# Single swaps in an antibody Fv against SdhE

The target is the FAD assembly factor SdhE from Rhodobacterales. Its site combines a loop and neighbouring helices, with a cluster of charged side chains beside a largely nonpolar patch.

Target sequence: MTELHEHRIKRLKMRSMRRGIKEMDLILQHFAERQLDGMDDAGLGQYDAMLNENDHDLYQWVTGQVAPPEPYAALIAAIRNDLPGHHV

Starting Fv: VH: QVQLVQSGAEVKKPGSSVKVSCKASGGSIRLYATHWVRQAPGQGLEWMGEILPLLGYTDYNQRFKGRVTITADESTSTAYMELSSLRSEDTAVYYCARRLEDSSGDQLAIWGQGTLVTVSS VL: DIVMTQTPLSLSVTPGQPASISCRSSQSLRYNPNITDLHWYLQKPGQSPQLLIYEVSNRESGVPDRFSGSGSGTDFTLKISRVEAEDVGVYYCMQNVQAPYTFGQGTKLEIK

Modelled complex:
Amino acid sequence: MTELHEHRIKRLKMRSMRRGIKEMDLILQHFAERQLDGMDDAGLGQYDAMLNENDHDLYQWVTGQVAPPEPYAALIAAIRNDLPGHHV
Amino acid sequence: QVQLVQSGAEVKKPGSSVKVSCKASGGSIRLYATHWVRQAPGQGLEWMGEILPLLGYTDYNQRFKGRVTITADESTSTAYMELSSLRSEDTAVYYCARRLEDSSGDQLAIWGQGTLVTVSS
Amino acid sequence: DIVMTQTPLSLSVTPGQPASISCRSSQSLRYNPNITDLHWYLQKPGQSPQLLIYEVSNRESGVPDRFSGSGSGTDFTLKISRVEAEDVGVYYCMQNVQAPYTFGQGTKLEIK
């Protein structure tokens, strides 16, 4: 019944890549490789749920074009804070 | 929707370099990958590479063996493609292209008008 | 590199007749369970390429419904149910499953 923590992380890393919009693939892959191993079960559950959302909507949220829905606000903020870079 | 407006035609000597610009009019260059595709006279289309400024990400077709450099200037919403060590075989029309901002996929729906680069001795 | 092979390379069609163009890839273009990254472009004489069909079978906005795409895996087809004079140009299939992204050699469609 309960998915092993290690298997869940591997599954979520796989779901974070090859999504269909290159920009989202790159953003989520970057976040997943750096952050998923350190997340607790509640956080992984929320990430799992977020991955069911439409990629266009996700991209607008992670880039700040549209405010994320309340269930994902903290998670989207974490993803934005993890974006690589030296860019504005 | 964004329009891609490219710099004008250029005539170059073998061994020199060319830098073609692609201005994204009416939108952001930072958030969307800009691709470069070329077409030699009477020939097909060849992907050269891409840049996504948001992530500092570039990817190049290794067929060019490091001769291509793609950059972006977010302050002017302009992407650049520089091809060095030019050969006569590099004579082509160079296009920039990208996806629509509201697209659910990566297909290249927006194309620049093309820039003819002629390499002749 | 994924090789994209189009057949025929040249096609001459009487107006009002159907046309069919095949594109075969050297490996599967399935990106994920829901997406196959095979696209079709038309380059009319003197113009930049224009997107016709994306992800195998979806018509881009403004593309007439006489254009349709089909296929899966490595075998794909673009069909024009009734060719019109404005359809003249070179048709390319393209994959963006894996870099370097690649195009077919092109199929030149002419009237008559």
């Amino acid at each position: 019944m309960t998915e092993l923590h290690e298997h869940r992380i591997k599954r979520l890393k796989m779901r974070s890549m090859r999504r269909g919009i290159k920009e989202m693939d790159l953003i989520l892959q970057h976040f997943a490789e750096r952050q998923l191993d350190g997340m607790d079960d509640a956080g992984l559950g929320q990430y799992d749920a977020m991955l069911n959302e439409n990629d266009h909507d996700l991209y607008q949220w992670v880039t700040g074009q549209v405010a994320p829905p309340e269930p994902y606000a903290a998670l989207i903020a974490a993803i934005r804070n993890d974006l690589p870079g030296h860019h504005v | 929707q964004v329009q891609l407006v490219q710099s004008g035609a250029e005539v170059k000597k073998p061994g020199s370099s060319v830098k073609v610009s692609c201005k994204a009019s009416g939108g952001s260059i930072r958030l969307y990958a800009t691709h470069w595709v070329r077409q030699a006279p009477g020939q097909g289309l060849e992907w050269m590479g891409e840049i996504l400024p948001l992530l500092g990400y570039t990817d190049y077709n290794q067929r060019f063996k490091g001769r291509v450099t793609i950059t972006a200037d977010e302050s002017t919403s302009t992407a650049y493609m520089e091809l060095s060590s030019l050969r006569s075989e590099d004579t082509a029309v160079y296009y920039c292209a990208r996806r629509l901002e509201d697209s659910s996929g990566d297909q290249l729906a927006i194309w620049g008008q093309g820039t003819l680069v002629t390499v002749s001795s | 590199d994924i090789v994209m092979t189009q057949t025929p390379l040249s096609l001459s069609v009487t107006p009002g007749q159907p046309a069919s163009i095949s594109c075969r890839s050297s490996q599967s273009l399935r990106y994920n369970p829901n997406i196959t990254d095979l696209h079709w472009y038309l380059q009319k004489p003197g113009q930049s390429p224009q997107l016709l069909i994306y992800e195998v079978s979806n018509r881009e906005s403004g593309v007439p419904d006489r254009f349709s795409g089909s296929g899966s895996g490595t075998d794909f087809t673009l069909k024009i149910s009734r060719v019109e004079a404005e359809d003249v140009g070179v048709y390319y299939c393209m994959q963006n499953v894996q870099a370097p992204y690649t195009f077919g050699q092109g199929t030149k469609l002419e009237i008559k």

All structures here are predictions, and each verdict on binding is computed from the modelled interface rather than measured. Numbering runs sequentially along each chain, not by an antibody scheme. Binder residues are marked heavy or light, and all others belong to SdhE.

At the start, heavy CDR2 and CDR3 cover the stretch from Ile21 to Ile27, heavy CDR1 reaches Tyr59, and light CDR1 meets the loop from Arg18 to Gly20. Each step makes one swap in the template, the best design so far.

## 1. Heavy Asp106 to tryptophan

Tryptophan in place of heavy Asp106, in CDR3, is predicted to be strongly deleterious. The aspartate lies against Ile21 and Lys22 and hydrogen-bonds to the Lys22 backbone, although it sits near the like charge of Glu23. With tryptophan, the complex cannot be modelled reliably, possibly because the indole is too bulky. The template keeps aspartate.

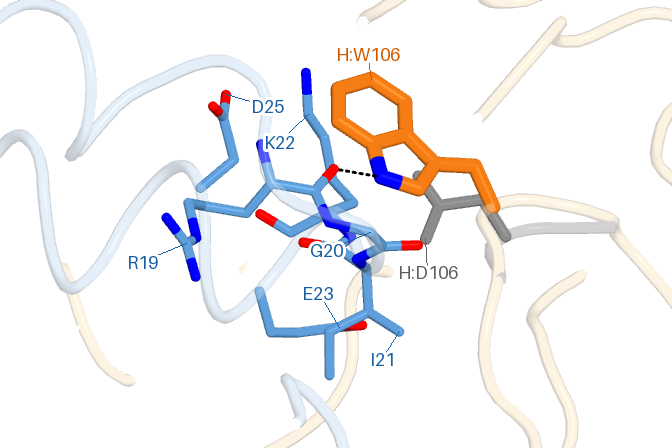
Tryptophan (orange) in place of heavy Asp106 (gray), with target residues including Ile21, Lys22 and Glu23 in blue. Only one of the repeated predictions is pictured each time, with dashes for its possible hydrogen bonds; only those that persist from model to model count as bonds in the text.

## 2. Heavy Tyr57 to lysine

In CDR2, lysine in place of heavy Tyr57 is predicted to be deleterious. The tyrosine rests against Lys22 and Leu26, whereas lysine reaches only Leu26. Lys22 gains salt bridges to heavy Asp106 and light Asp37 but loses its hydrogen bond to light Tyr101. A broad ring may cover these two target side chains better than a flexible, positive chain does. The swap is dropped.

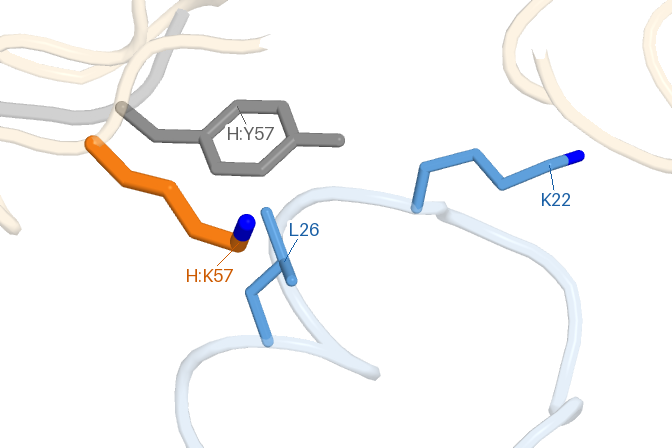
Lysine in place of heavy Tyr57, beside target Lys22 and Leu26.

## 3. Heavy Arg99 to leucine

Leucine in place of heavy Arg99 is predicted to be highly deleterious. This CDR3 arginine leans on Ile21 and forms a salt bridge with Glu23. Leucine offers a nonpolar surface but cannot pair with a carboxylate, and the variant has no dependable placement on SdhE. The missing charge pair is a likely cause, and arginine stays.

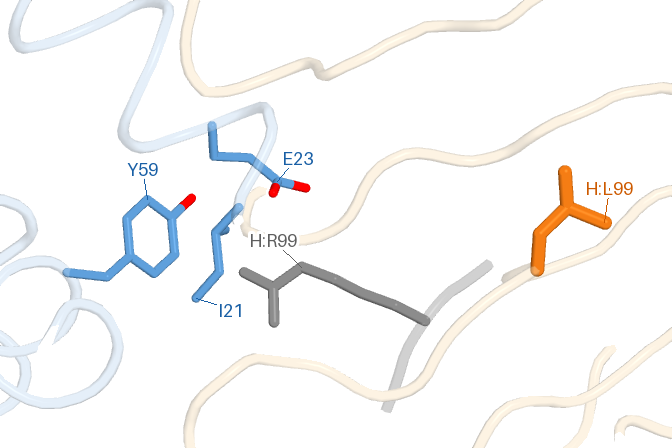
Leucine in place of heavy Arg99, overlaid on the template's pose, with target Ile21, Glu23 and Tyr59.

## 4. Heavy Asp106 to valine

With valine in place of heavy Asp106, the predicted effect is neutral. Valine gives up the aspartate's contacts with Ile21 and Lys22 and makes no lasting ones itself. Neighbouring heavy Gln107 may compensate, since it now touches Lys22 and hydrogen-bonds to Glu23. The aspartate thus looks dispensable, which points to bulk as the problem with tryptophan. The template is unchanged.

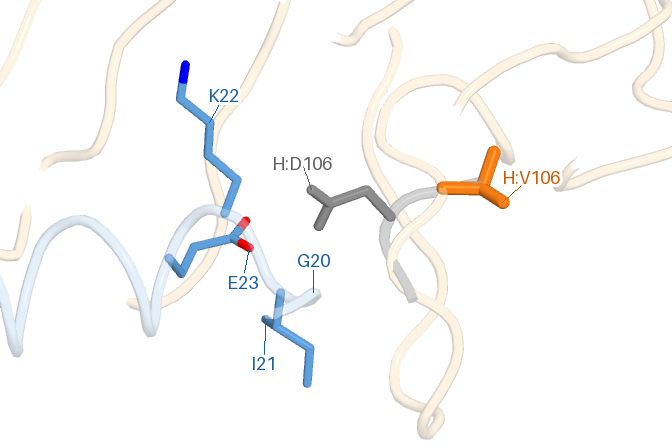
Valine in place of heavy Asp106, near target Gly20 through Glu23.

## 5. Heavy Tyr57 to threonine

Threonine in place of heavy Tyr57 is predicted to be deleterious. The short side chain loses Lys22 and only grazes Leu26, and the bond from light Tyr101 to Lys22 disappears again. Since both charged and uncharged replacements fall short, loss of the ring's coverage is the simpler explanation. Tyrosine is retained.

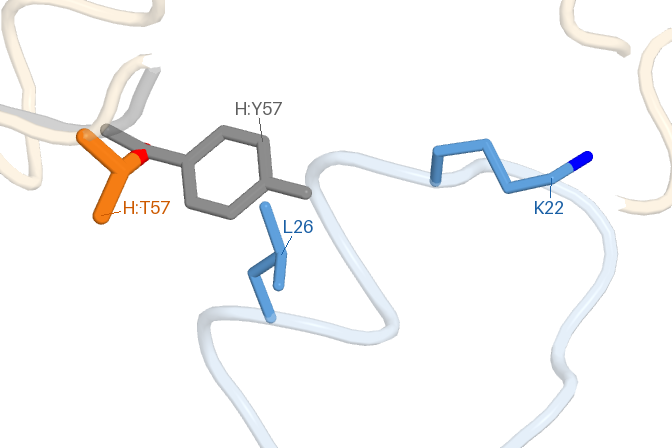
Threonine in place of heavy Tyr57, with target Lys22 and Leu26.

## 6. Heavy Arg99 to valine

A strongly deleterious effect is predicted for valine in place of heavy Arg99. Valine is much shorter than the arginine that meets Ile21, and it has no charge to offer Glu23. As with leucine, no trustworthy arrangement of the complex emerges, and the swap is discarded.

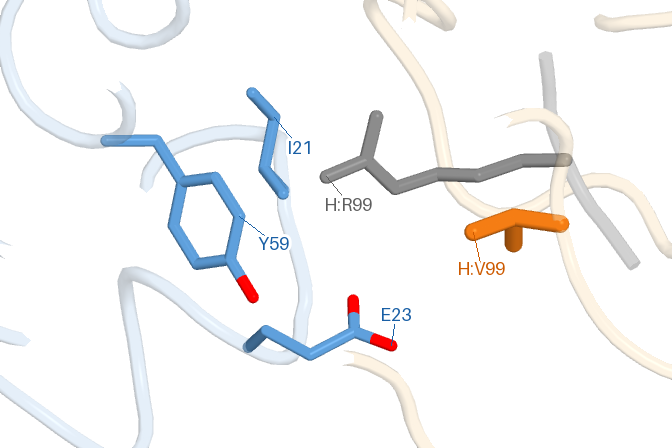
Valine in place of heavy Arg99, with target Ile21, Glu23 and Tyr59.

## 7. Heavy Gln107 to glutamate

Glutamate in place of heavy Gln107, in CDR3, is predicted to be beneficial. Neither residue holds a consistent target contact in this comparison. Elsewhere, heavy Tyr32 leaves Tyr59, and light Tyr31 loses its Gly20 contact and its backbone hydrogen bond to Arg18. The contacts do not explain the gain, though longer-range attraction to Lys22 is conceivable. Heavy Glu107 enters the template.

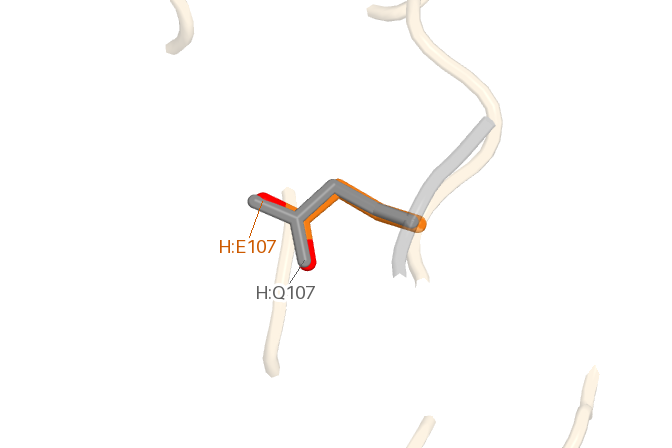
Glutamate in place of heavy Gln107, with no target residue near enough to draw.

## 8. Heavy Ala33 to valine

In CDR1, valine in place of heavy Ala33 is predicted to be neutral. The backbone hydrogen bond to Glu23 survives, and the larger side chain adds contact with Lys22 and Glu23. However, heavy Leu31 and heavy Leu54 both lose their packing against Tyr59, among other shifts. The gains and losses may cancel, and the template keeps alanine.

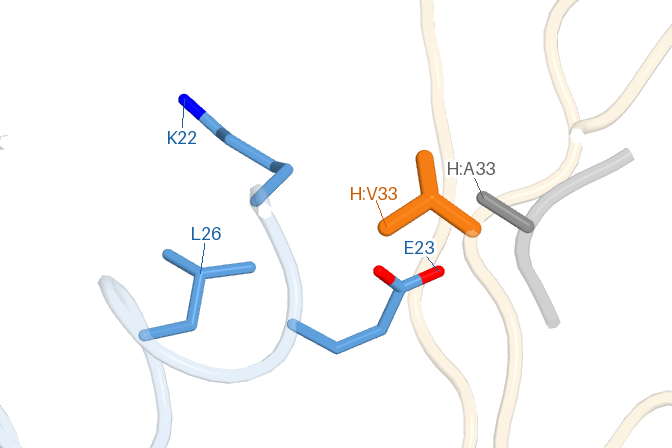
Valine in place of heavy Ala33, near target Lys22, Glu23 and Leu26.

## 9. Heavy Arg99 to valine

On the template carrying heavy Glu107, valine in place of heavy Arg99 is again predicted to be strongly deleterious. The arginine still engages Ile21 and Glu23, and without it the Fv's position is uncertain. The new glutamate does not appear to relieve this dependence, so arginine remains.

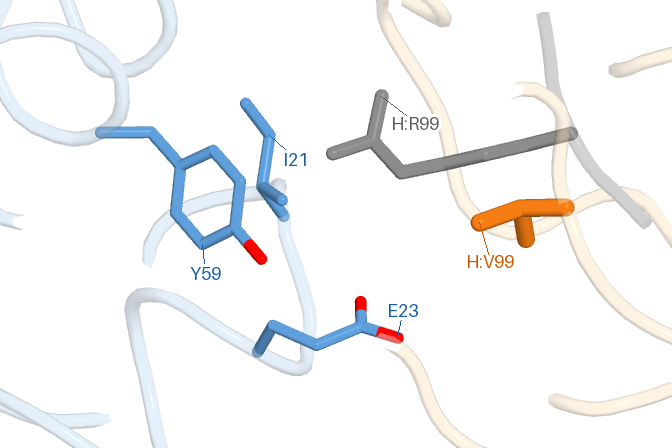
Valine in place of heavy Arg99, shown against target Ile21, Glu23 and Tyr59.

## 10. Heavy Leu54 to isoleucine

Isoleucine in place of heavy Leu54, in CDR2, is predicted to be beneficial. In the template the leucine touches Tyr59, while isoleucine settles among Ile27, Thr63 and Leu83. Nearby, heavy Leu52 gains Leu26, and heavy Leu55 trades Pro84 for His30. The two side chains are isomers, so the gain probably comes from shape, with branching nearer the backbone fitting this mostly nonpolar patch better. The swap is carried forward.

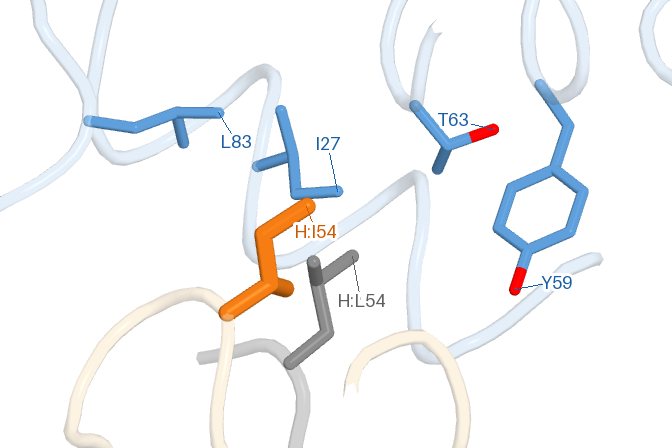
Isoleucine in place of heavy Leu54, with target Ile27, Tyr59, Thr63 and Leu83.

## 11. Light Tyr31 to phenylalanine

For phenylalanine in place of light Tyr31, in CDR1, the prediction is strongly deleterious. Tyrosine lies across Arg18, Gly20 and Lys22 and hydrogen-bonds to Asp25. Phenylalanine keeps Arg18 and Gly20 but loses the other two. Only the hydroxyl is removed, which suggests that a polar tip matters among these charged residues. The template keeps tyrosine.

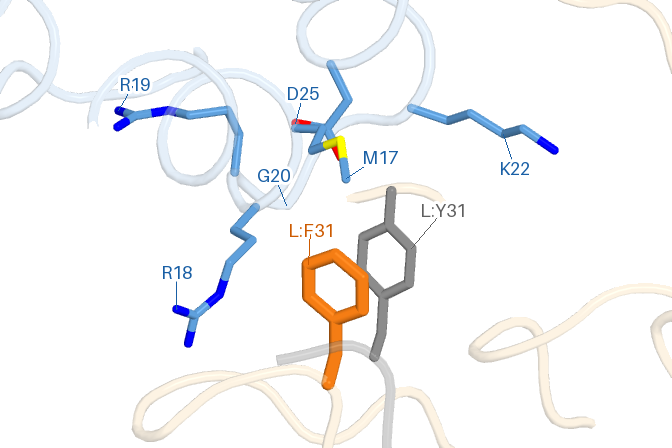
Phenylalanine in place of light Tyr31, near target Arg18, Gly20, Lys22 and Asp25.

## 12. Heavy Leu52 to tryptophan

Tryptophan in place of heavy Leu52 is predicted to be highly deleterious. This CDR2 leucine fits against Glu23 and Leu26, in the middle of the site. The variant yields no reliable complex, so its contacts are unknown, but a large rigid ring plausibly crowds the target helix. Leucine stays.

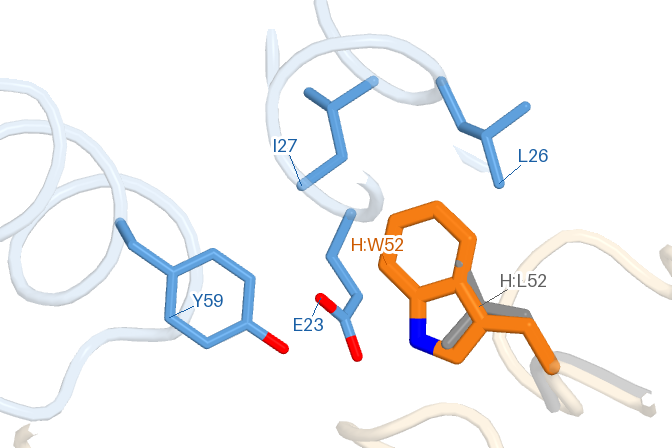
Tryptophan in place of heavy Leu52, with target Glu23, Leu26, Ile27 and Tyr59.

## 13. Light Tyr31 to glutamate

Glutamate in place of light Tyr31 is predicted to be deleterious. It stays against Arg18 and makes a backbone hydrogen bond to it, but it gives up Gly20 and Lys22 and brings a negative charge close to Asp25. Even so, it costs less than phenylalanine, perhaps because a polar group suits these surroundings better. The swap is not kept.

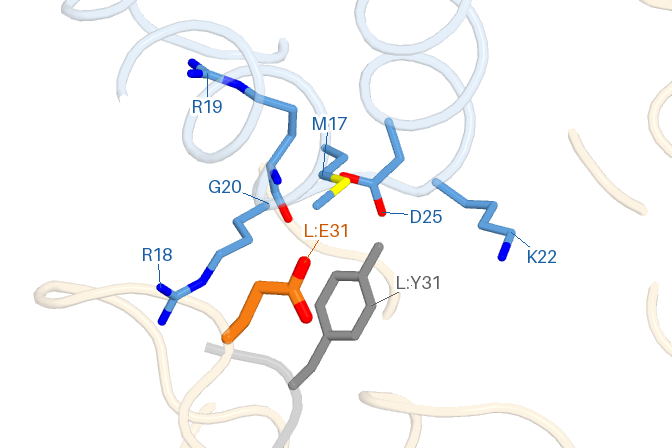
Glutamate in place of light Tyr31, beside target Arg18, Gly20, Lys22 and Asp25.

## 14. Light Tyr31 to leucine

With leucine in place of light Tyr31, the predicted effect is strongly deleterious. Leucine engages only Arg18, through packing and a backbone hydrogen bond, and loses Gly20, Lys22 and Asp25. Like phenylalanine, it has no side-chain group that can bond to Asp25, which may underlie both large losses. The template stands.

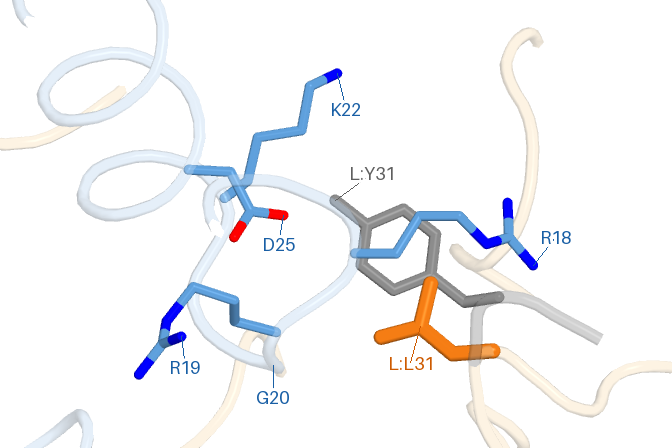
Leucine in place of light Tyr31, with target Arg18, Gly20, Lys22 and Asp25.

## 15. Light Tyr31 to glutamine

Glutamine in place of light Tyr31 is predicted to be deleterious. Its amide hydrogen-bonds to Lys22 and Asp25, but the ring's packing is gone, and light Asn32 loses its bond to the Arg19 backbone. Both polar replacements lose less than the nonpolar ones, yet neither matches tyrosine. The position seems to favor a ring and a polar tip together, and tyrosine is retained.

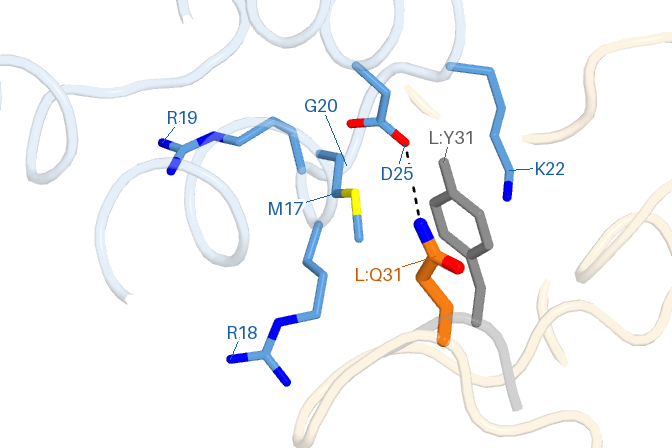
Glutamine in place of light Tyr31, near target Arg18, Arg19, Lys22 and Asp25.

## 16. Heavy Leu31 to glycine

In CDR1, glycine in place of heavy Leu31 is predicted to be strongly beneficial. The leucine's contacts with Thr63 and Gln65 vanish, while the backbone hydrogen bond to Tyr59 persists and heavy Tyr32 comes to rest on Gln65. Removing the side chain may relieve crowding, or glycine's flexible backbone may let the loop seat better. A side chain that touches the target is not necessarily helping. Glycine joins the template.

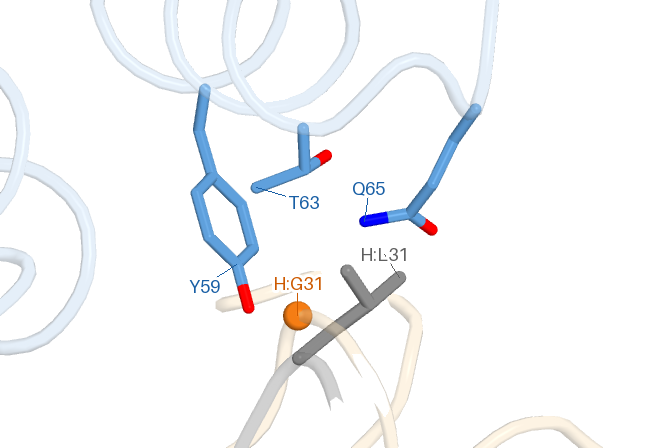
Glycine in place of heavy Leu31, with target Tyr59, Thr63 and Gln65.

## 17. Heavy Arg99 to valine

Valine in place of heavy Arg99, now alongside heavy Gly31 and heavy Ile54, is predicted to be strongly deleterious. This time the complex can be modelled. Arginine presses against Ile21 and Glu23 and pairs with the latter's charge, whereas valine merely brushes Glu23. Heavy Glu107, which forms a salt bridge with Lys22 in this template, loses it too. The arginine may therefore also help position CDR3, and it stays.

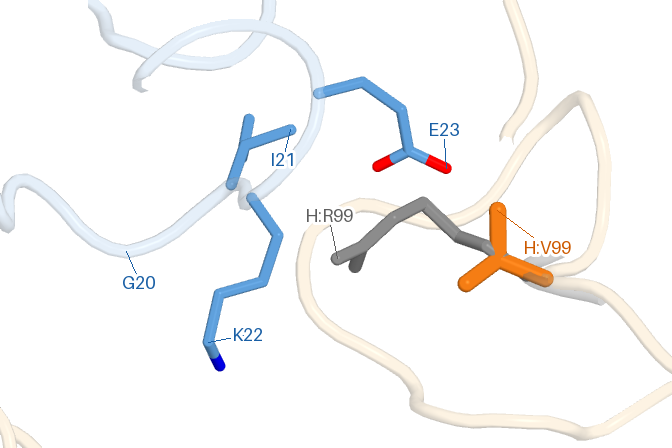
Valine in place of heavy Arg99, beside target Gly20 through Glu23.

## 18. Heavy Ser103 to valine

A neutral effect is predicted for valine in place of heavy Ser103, in CDR3. Serine touches Tyr59, and valine extends that contact to Ile21 and His56. Meanwhile, heavy Tyr32 no longer lies against Tyr59 and Gln65, and heavy Arg99 loses its packing with Glu23. The added nonpolar contact seems to come at the expense of existing ones, so the template keeps serine.

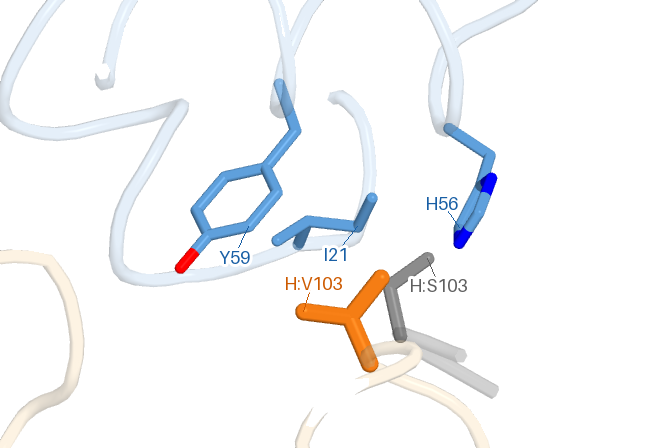
Valine in place of heavy Ser103, with target Ile21, His56 and Tyr59.

## The resulting design

The best design is the template from step 16. It carries glycine in place of heavy Leu31, isoleucine in place of heavy Leu54 and glutamate in place of heavy Gln107. Together these swaps are predicted to be strongly beneficial relative to the start, and the interface is modelled with confidence.

Final Fv: VH: QVQLVQSGAEVKKPGSSVKVSCKASGGSIRGYATHWVRQAPGQGLEWMGEILPILGYTDYNQRFKGRVTITADESTSTAYMELSSLRSEDTAVYYCARRLEDSSGDELAIWGQGTLVTVSS VL: DIVMTQTPLSLSVTPGQPASISCRSSQSLRYNPNITDLHWYLQKPGQSPQLLIYEVSNRESGVPDRFSGSGSGTDFTLKISRVEAEDVGVYYCMQNVQAPYTFGQGTKLEIK

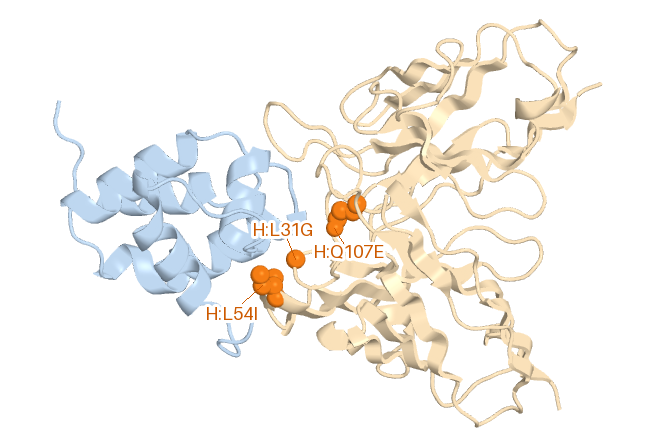
The final complex, with SdhE in pale blue, the Fv in pale orange and the side chains that differ from the start as orange spheres.

## What SdhE wants from a binder

At the charged cluster, the predictions favor arginine at heavy 99 to pair with Glu23, and tyrosine at light 31 to cover the Arg18 loop while bonding to Asp25. They also prefer glutamate to glutamine at heavy 107. In the final model it joins light Asp37 in pairing with Lys22, although that bridge is absent when the benefit first appears.

Along the nonpolar patch, they favor well-fitted side chains in heavy CDR2: leucine at 52 and tyrosine at 57 against Leu26, and isoleucine at 54 among Ile27, Thr63 and Leu83. Beside Tyr59, glycine at heavy 31 supplies the backbone hydrogen bond without leucine's bulk.

The predictions argue against tryptophan at heavy 52 or 106, aliphatic residues at heavy 99, loss of the ring at heavy 57, and replacements for light Tyr31, especially nonpolar ones. Valine is tolerated at heavy 33, 103 and 106, but it brings no predicted gain in binding, even where it adds contacts.